# Fitting a minibinder to a PIN domain protein

A tyrosine sits in the middle of this binding site, within reach of two of the binder's helices. It belongs to the target, a predicted nucleic acid-binding protein from Actinomycetes that contains a PIN domain. All structures and binding effects here are computed, and none has been tested experimentally.

Target sequence: MTYSVVLDTRVLYPAYLRDTLLRLAEAGLFRPLWSADILDELDRNLIRAGIPAQVVRRLVAEMRLAFEDAEVIGYQPLIPTVTCDEKDRHVLAAGVCVGANALVTFNAKDFPADSREPYDIELLTPDIFLLGCWMRHPELSFERCASKLTATSAIPEPYRD

Starting minibinder, 94 residues: DIIEEIERLFERYKEARKKGNEDEAFKIETRIGDKAFDLFENADSEEDFKKAKELLRLMESFALELEDEDDDDDDFFSLFTIIVFFFLIFLSAR

A model of the two together, with the target as the first chain:
């Protein structure tokens, strides 16, 4: 069973982090999870940062195509039952809905242990999560990150102009 | 050039933090990270590697400056850790 991880909008927003995480997921190191709410927020934030809407839509479409099983649906009834900060409840609810193993976020304080403990969902920051991938699969993690550094194809950055 | 850009971004980052504007601070932090990774991805000369090392020292100084504030919620250290990780991978891939 592949380790499943909800990736929140702020984790997917930086191009350097998004591209790295999705390359590792493509290699099988973890199963990425997101919802329509997460992808819609990502879309809006990237457009607001100045990336052309057509480019952002292509990015999101490619994410969906590459990770057909990543999109969580049916979590909305769970939103009122989770106890974290109201703006973040949809993220936790998505994880609860599919029994995710972890949630990766920059904002650990928004998901206190009391809100996650009933559902056995681990909270990880991106740096801790990446180190964990390295510790579990050092050669594969190294190969995939090194391959990224030598590739010339790039996913659009949040703001360049 | 790139170093001066990142220094200006860091000053804006500090201003956003002082105002409590978490969204702006995160967007600036993201720009710093994306620019640093662009430098690493496109580095191919000895001058580029020298600039990449200068950037790492600069980002270390930023992380240390923020640590002197009694504030445990600084995500900038997380960015610095990720940047060091990628720089080490970049050196090994060469």
């Amino acid at each position: 069973m592949t380790y499943s991880v909800v990736l929140d909008t702020r984790v997917l927003y930086p191009a350097y982090l998004r591209d790295t995480l999705l390359r590792l997921a493509e290699a099988g190191l973890f199963r990425p999870l997101w919802s329509a709410d997460i992808l819609d927020e990502l879309d809006r934030n990237l457009i607001r940062a100045g990336i052309p809407a057509q480019v952002v839509r292509r990015l999101v479409a490619e994410m969906r195509l590459a990770f057909e099983d990543a999109e969580v649906i049916g979590y909305q009834p769970l939103i009122p039952t989770v106890t974290c900060d109201e703006k973040d409840r949809h993220v936790l609810a998505a994880g609860v809905c599919v029994g995710a193993n972890a949630l990766v976020t920059f904002n650990a304080k928004d998901f206190p242990a009391d809100s996650r403990e009933p559902y056995d969902i681990e909270l990880l920051t991106p740096d801790i999560f990446l180190l964990g991938c390295w510790m579990r699969h050092p050669e594969l993690s190294f190969e995939r990150c090194a391959s990224k550094l030598t590739a010339t194809s790039a996913i659009p950055e949040p703001y360049r102009d | 050039d790139i170093i001066e850009e990142i220094e200006r971004l860091f000053e804006r980052y500090k201003e956003a933090r002082k105002k409590g504007n978490e969204d702006e601070a995160f967007k600036i932090e993201t720009r710093i990270g994306d620019k640093a990774f662009d430098l690493f991805e496109n580095a191919d000369s000895e001058e580029d590697f020298k600039k990449a090392k200068e950037l790492l020292r600069l980002m270390e100084s930023f992380a240390l400056e923020l640590e002197d504030e009694d504030d445990d919620d600084d995500d900038f250290f997380s960015l610095f850790t990720i940047i060091v990780f990628f720089f080490l991978i970049f050196l090994s891939a060469r």

That tyrosine is target Y16. From binder helix 2, D34 hydrogen bonds to its backbone and F37 rests against it, while L79 and I82 meet it from helix 4. Each design makes one or two replacements in the parent sequence, meaning the best binder so far.

## Helix 4 and target D127

The first design combines E5->K in helix 1 with S78->R in helix 4, and is expected to be a stronger binder. Serine offered a hydrogen bond to target D127. Arginine forms a salt bridge with it and also lies against target F106 and T125. The binder shifts, pairing its E41 with target R23. Position 5 has no steady contact either way, so R78 is the likelier contributor, though this design cannot separate them. Both replacements carry forward.

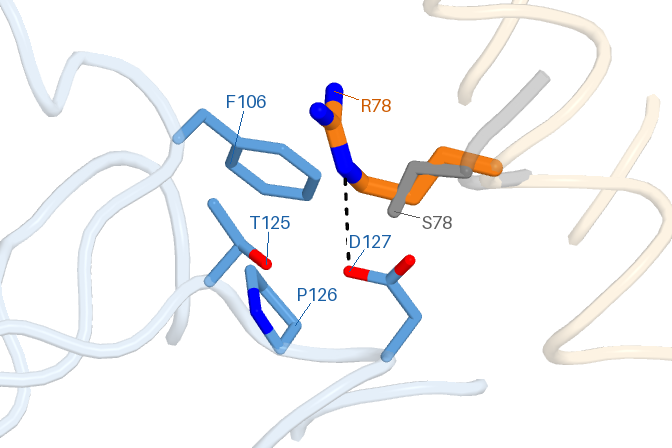
S78->R, with the old side chain in gray, the new in orange, and target F106, T125, P126 and D127 in blue. In every panel, a dashed line is a polar contact in that particular model; the text follows the consensus of the predictions, so the two can differ.

At the same position, R78->Y is predicted to destabilize the complex. Tyrosine still touches target D127 but gives up the salt bridge and the contacts with target F106 and T125. Arginine's charge and reach appear to matter more than bulk alone, and R78 stays.

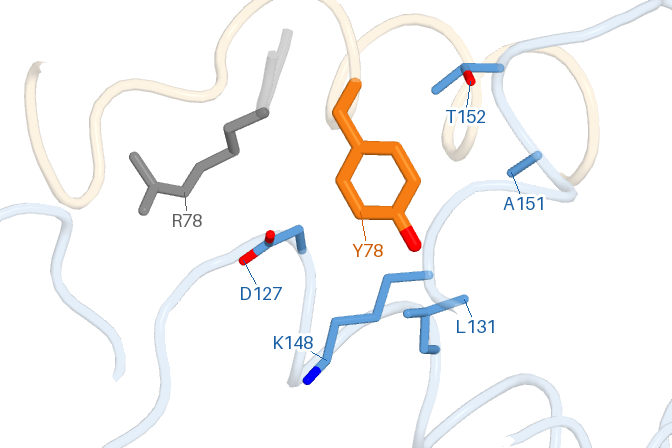
R78->Y near target D127 and L131, with the old binder overlaid on the new pose.

## Helix 2 and its neighbors

Pairing D34->M in helix 2 with F49->E in helix 3 is expected to give a weaker binder. Methionine touches target A15, Y16, E157 and Y159, but loses aspartate's hydrogen bonds to the A15 and Y16 backbone. Nonpolar packing probably substitutes poorly for those bonds. Position 49 has no steady target contact, although a new charge there could affect the binder's fold. Neither replacement is kept.

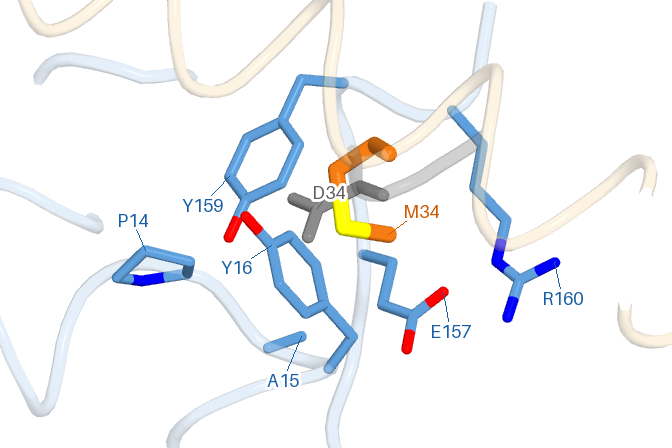
D34->M among target A15, Y16, E157 and Y159.

With R31->N in helix 2 and I89->V in helix 4, predicted binding stays about the same. N31 only grazes target R160 and D161, where arginine had no steady partner. V89 keeps isoleucine's contacts with target W134 and F142 and trades S141 for L140. Similar hydrophobic packing may explain the tie, and the parent sequence stands.

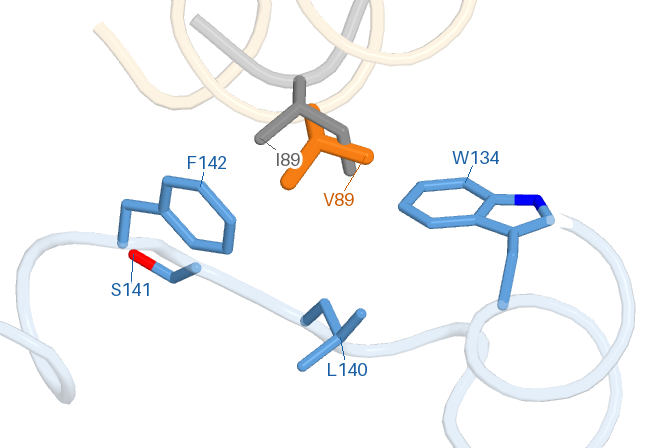
I89->V beside target W134, L140, S141 and F142.

F26->V, in helix 2, is predicted to destabilize the complex severely. Phenylalanine nestles among target R10, Y13, P14 and F106, whereas with valine the binder cannot be placed reliably. A short, branched side chain presumably cannot span this ring-rich patch, so F26 stays.

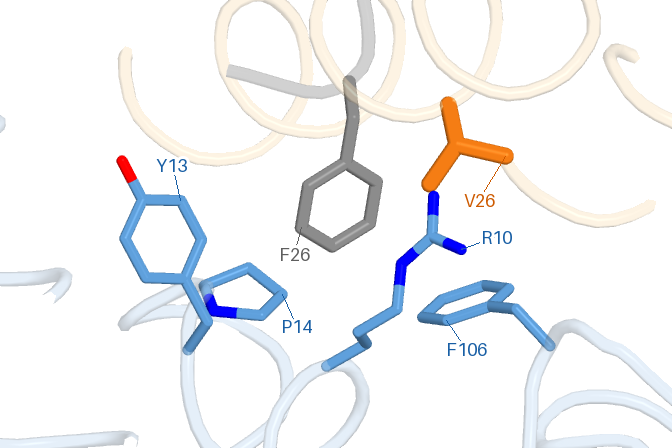
F26->V with target R10, Y13, P14 and F106.

## Target T20 and the binder's C-terminal end

The helix 4 replacement F86->N is predicted to stabilize the complex. Phenylalanine leaned on target F142. In the shifted pose, asparagine hydrogen bonds to target T20 and the backbone of Y16, while binder T81 and I83 gain contact with target D127 and Y16, respectively. A small polar group seems to seat the helix better, even though the binder's E41 salt bridge is lost. N86 joins the parent sequence.

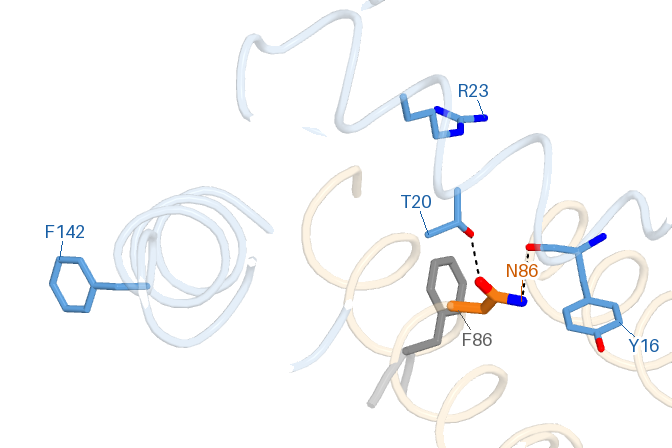
F86->N with target Y16, T20, R23 and F142.

A design with E29->F in helix 2 and R94->W at the C terminus is expected to be a much weaker binder. E29 only brushed target Y16, and R94 had no steady partner. Now F29 meets target F106 and W94 skims target L149, but the binder moves, and its F26, D34 and F37 each lose some packing. The new rings may cost more than they add, and both are dropped.

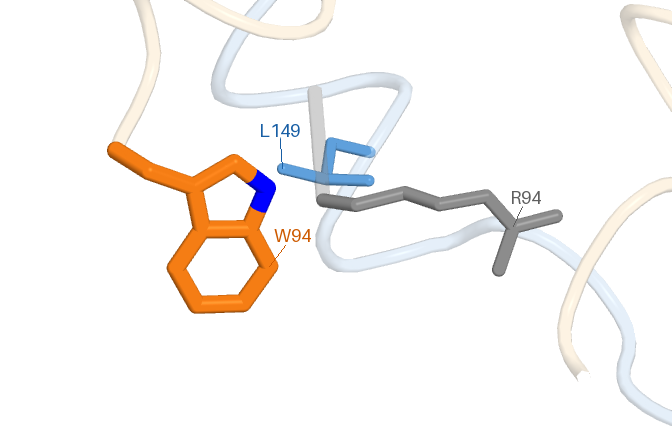
R94->W near target L149, with the old binder overlaid on the new pose.

S92->L, in helix 4, leaves predicted stability essentially unchanged. Unlike serine, which had no steady contact, leucine reaches target W134 and C145. The contacts do not explain why this brings no gain. The parent sequence keeps S92.

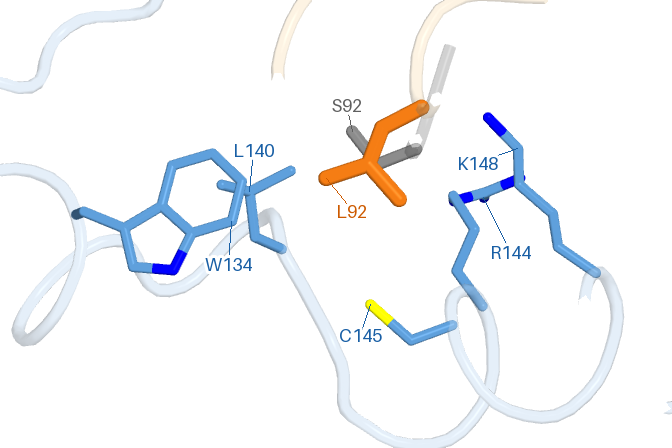
S92->L beside target W134, L140 and C145.

## Across helices 2 and 4

Together, D23->P in helix 2 and N86->W in helix 4 are predicted to destabilize the complex greatly. Proline loses aspartate's salt bridge to target R10, although binder E22 picks one up. Tryptophan still hydrogen bonds to target T20 and touches C145, but loses the bond to the Y16 backbone as the pose shifts. Either proline's rigidity or tryptophan's bulk could be responsible, and neither is retained.

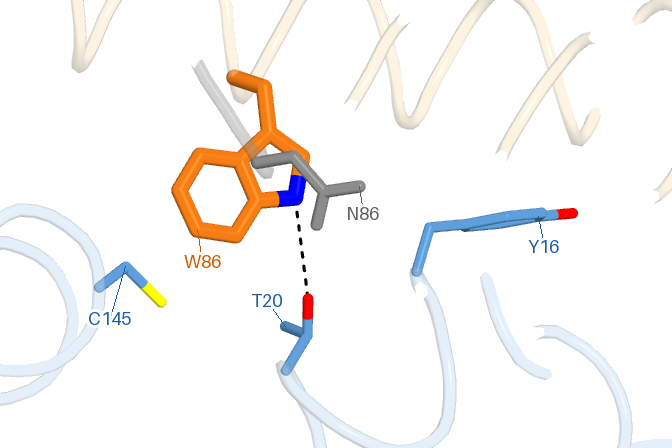
N86->W with target Y16, T20 and C145.

Combining D23->R with F85->M in helix 4 is expected to make a weaker binder. The charge reversal removes the salt bridge from that position to target R10. Methionine keeps phenylalanine's contacts with target L130 and L131 but misses W134. Both losses plausibly matter, and the parent sequence is unchanged.

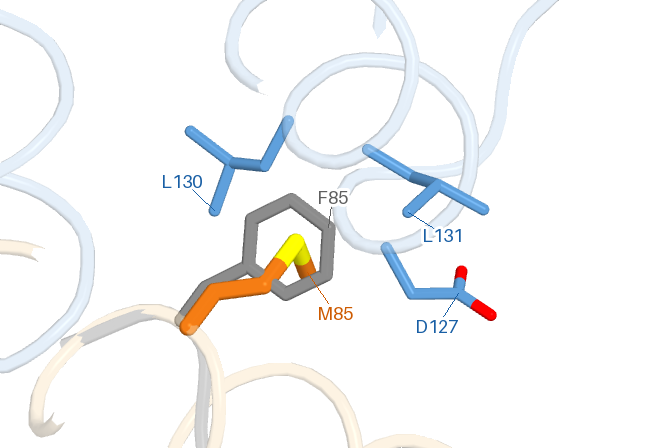
F85->M near target D127, L130 and L131, with the old binder overlaid on the new pose.

F26->L with R94->L is expected to bind far more weakly. No reliable bound arrangement emerges, so the new contacts are unknown. R94 had no steady partner, and the earlier valine result points toward F26: even a larger aliphatic group may not replace a flat ring against target Y13 and F106. Both replacements are discarded.

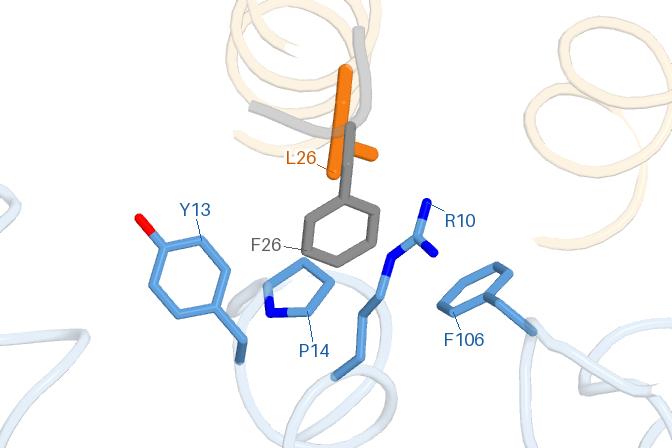
F26->L with target R10, Y13, P14 and F106.

For E29->P in helix 2 plus A93->D in helix 4, the prediction is a much less stable complex. D93 gains a salt bridge to target R23 that alanine could not make, and P29 grazes target Y16 as glutamate did. However, binder F26 loses contact with target P14. Proline lacks the backbone NH that helices use for hydrogen bonding, so it may distort helix 2. Neither replacement carries forward.

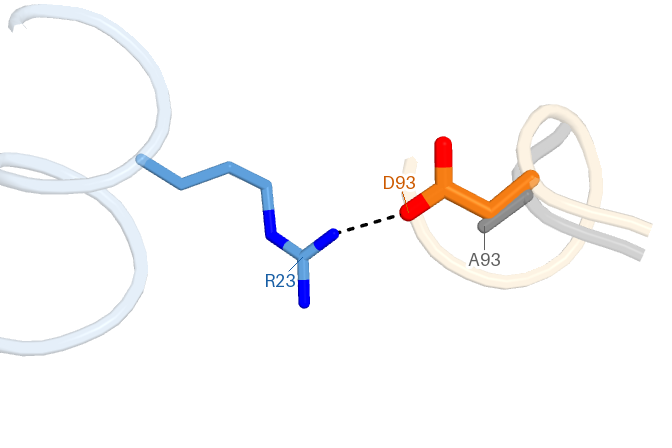
A93->D near target R23, with the old binder overlaid on the new pose.

The design carrying D34->P and F85->M is expected to be a far weaker binder. It has no dependable pose and is set aside. Proline cannot reproduce aspartate's hydrogen bonds to the backbone of target A15 and Y16, and it may bend the helix. Removing the F85 ring from beside target W134 could add to the cost.

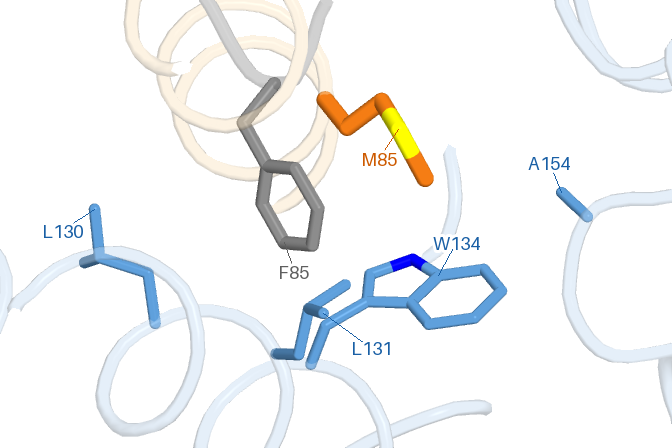
F85->M with target L130, L131, W134 and A154.

## Around target R23 and Y16

A93->K is predicted to have little effect on stability. Alanine had no steady contact, and lysine brings a positive charge near the positive target R23. Its flexibility at the helix end may soften the repulsion. A93 remains.

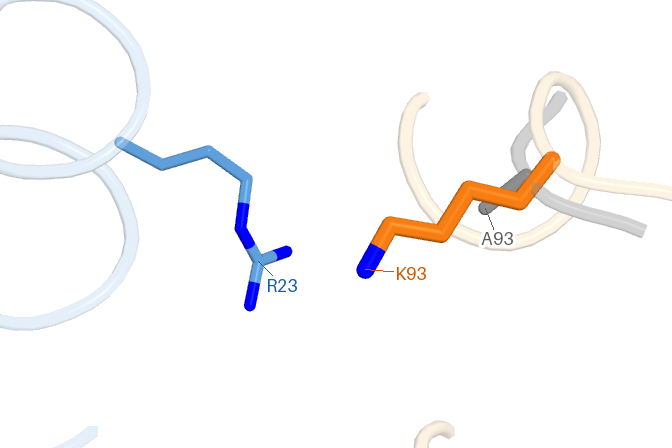
A93->K near target R23, with the old binder overlaid on the new pose.

In helix 2, D34->E and F37->I are predicted to destabilize the complex sharply. The longer glutamate keeps the backbone hydrogen bond to target A15 but loses the one to Y16. Isoleucine still touches target Y16 but no longer D19, and binder N86 also loses its bond to the Y16 backbone. This suggests that shape matters even when charge and hydrophobicity are preserved. The pair is not kept.

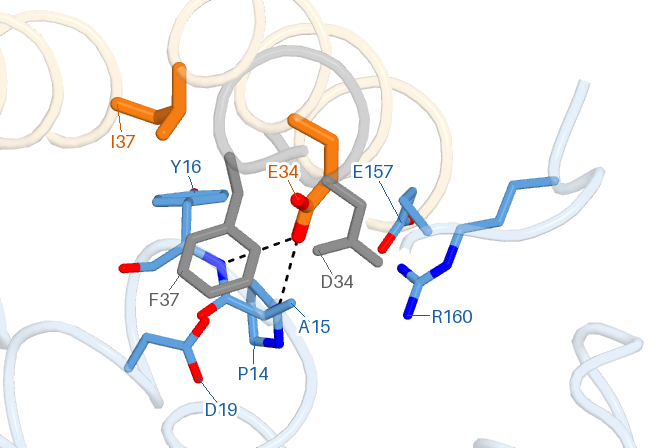
D34->E and F37->I with target P14, A15, Y16 and D19.

With F37->Y in helix 2 and I89->M in helix 4, the design is expected to be a stronger binder. Tyrosine preserves the ring contacts with target Y16 and D19 and adds a hydrogen bond to target R23. Methionine lies against that same arginine, whereas isoleucine only skimmed target T20. Binder E41 and F90 also engage the arginine, which may outweigh N86 losing its bond to the target backbone. Both replacements enter the parent sequence, their separate contributions unknown.

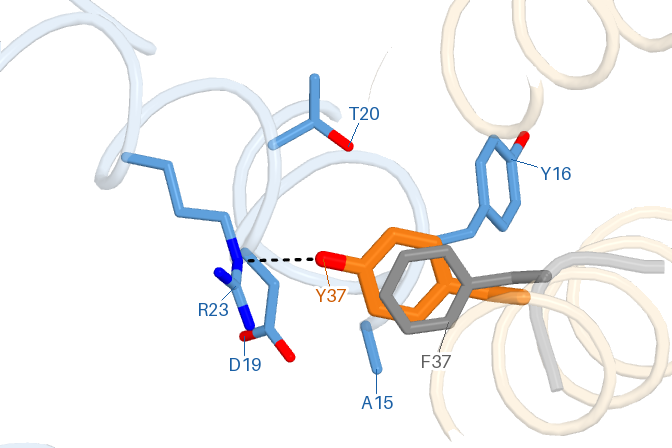
F37->Y with target Y16, D19, T20 and R23.

In helix 4, R78->P and M89->H are predicted to destabilize the complex heavily. Proline loses all of arginine's steady contacts, including the salt bridge to target D127. Histidine leaves target R23 and merely brushes P156, while binder F85 loses its packing against target T20, L24 and L130. The helix appears to be unseated, and neither replacement is kept.

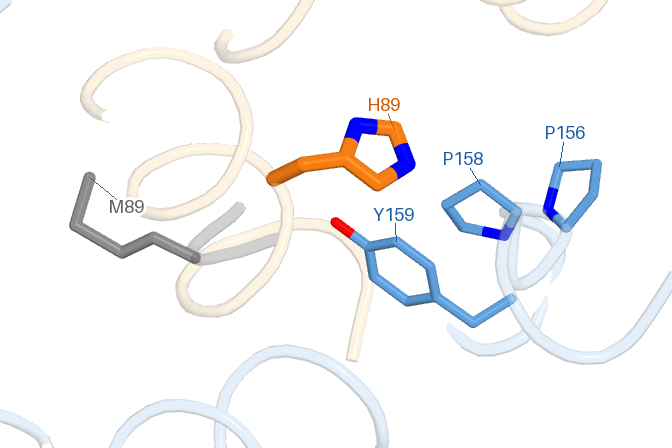
M89->H near target P156, P158 and Y159, with the old binder overlaid on the new pose.

## The whole interface

The best design carries E5->K, F37->Y, S78->R, F86->N and I89->M. Its interface is modeled with confidence, and it is expected to be a much stronger binder than the starting design.

Final sequence: DIIEKIERLFERYKEARKKGNEDEAFKIETRIGDKAYDLFENADSEEDFKKAKELLRLMESFALELEDEDDDDDDFFRLFTIIVFNFLMFLSAR

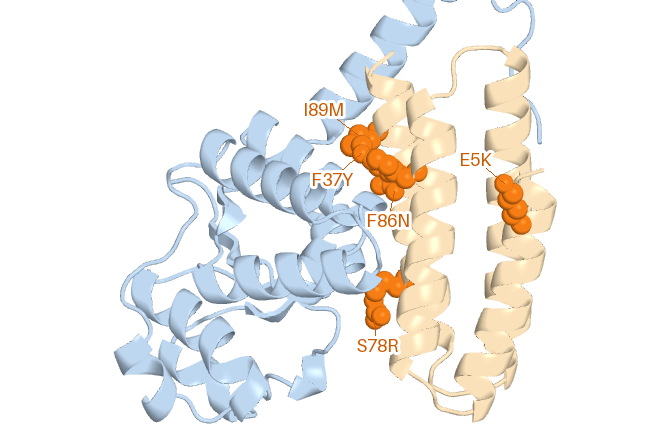
The final complex, with the target in pale blue, the binder in pale orange, and side chains that differ from the start as orange spheres.

On binder helix 2, the predictions favor an aromatic ring at 26 against target Y13, P14 and F106, and an aspartate at 34 for the backbone of target A15 and Y16. They also lean toward an acid at 23, facing target R10. On helix 4, they favor arginine at 78 for target D127, a ring at 85 beside target L130 and W134, and a small hydrogen-bonding side chain at 86 for target T20. Binder Y37 and M89 are favored as a pair around target R23. Of these preferences, only those at 26, 78 and 86 rest on single replacements.

The predictions argue against prolines in the contacting helices, aliphatic substitutes for binder F26, and extra contacts at the edge that come at the expense of central ones.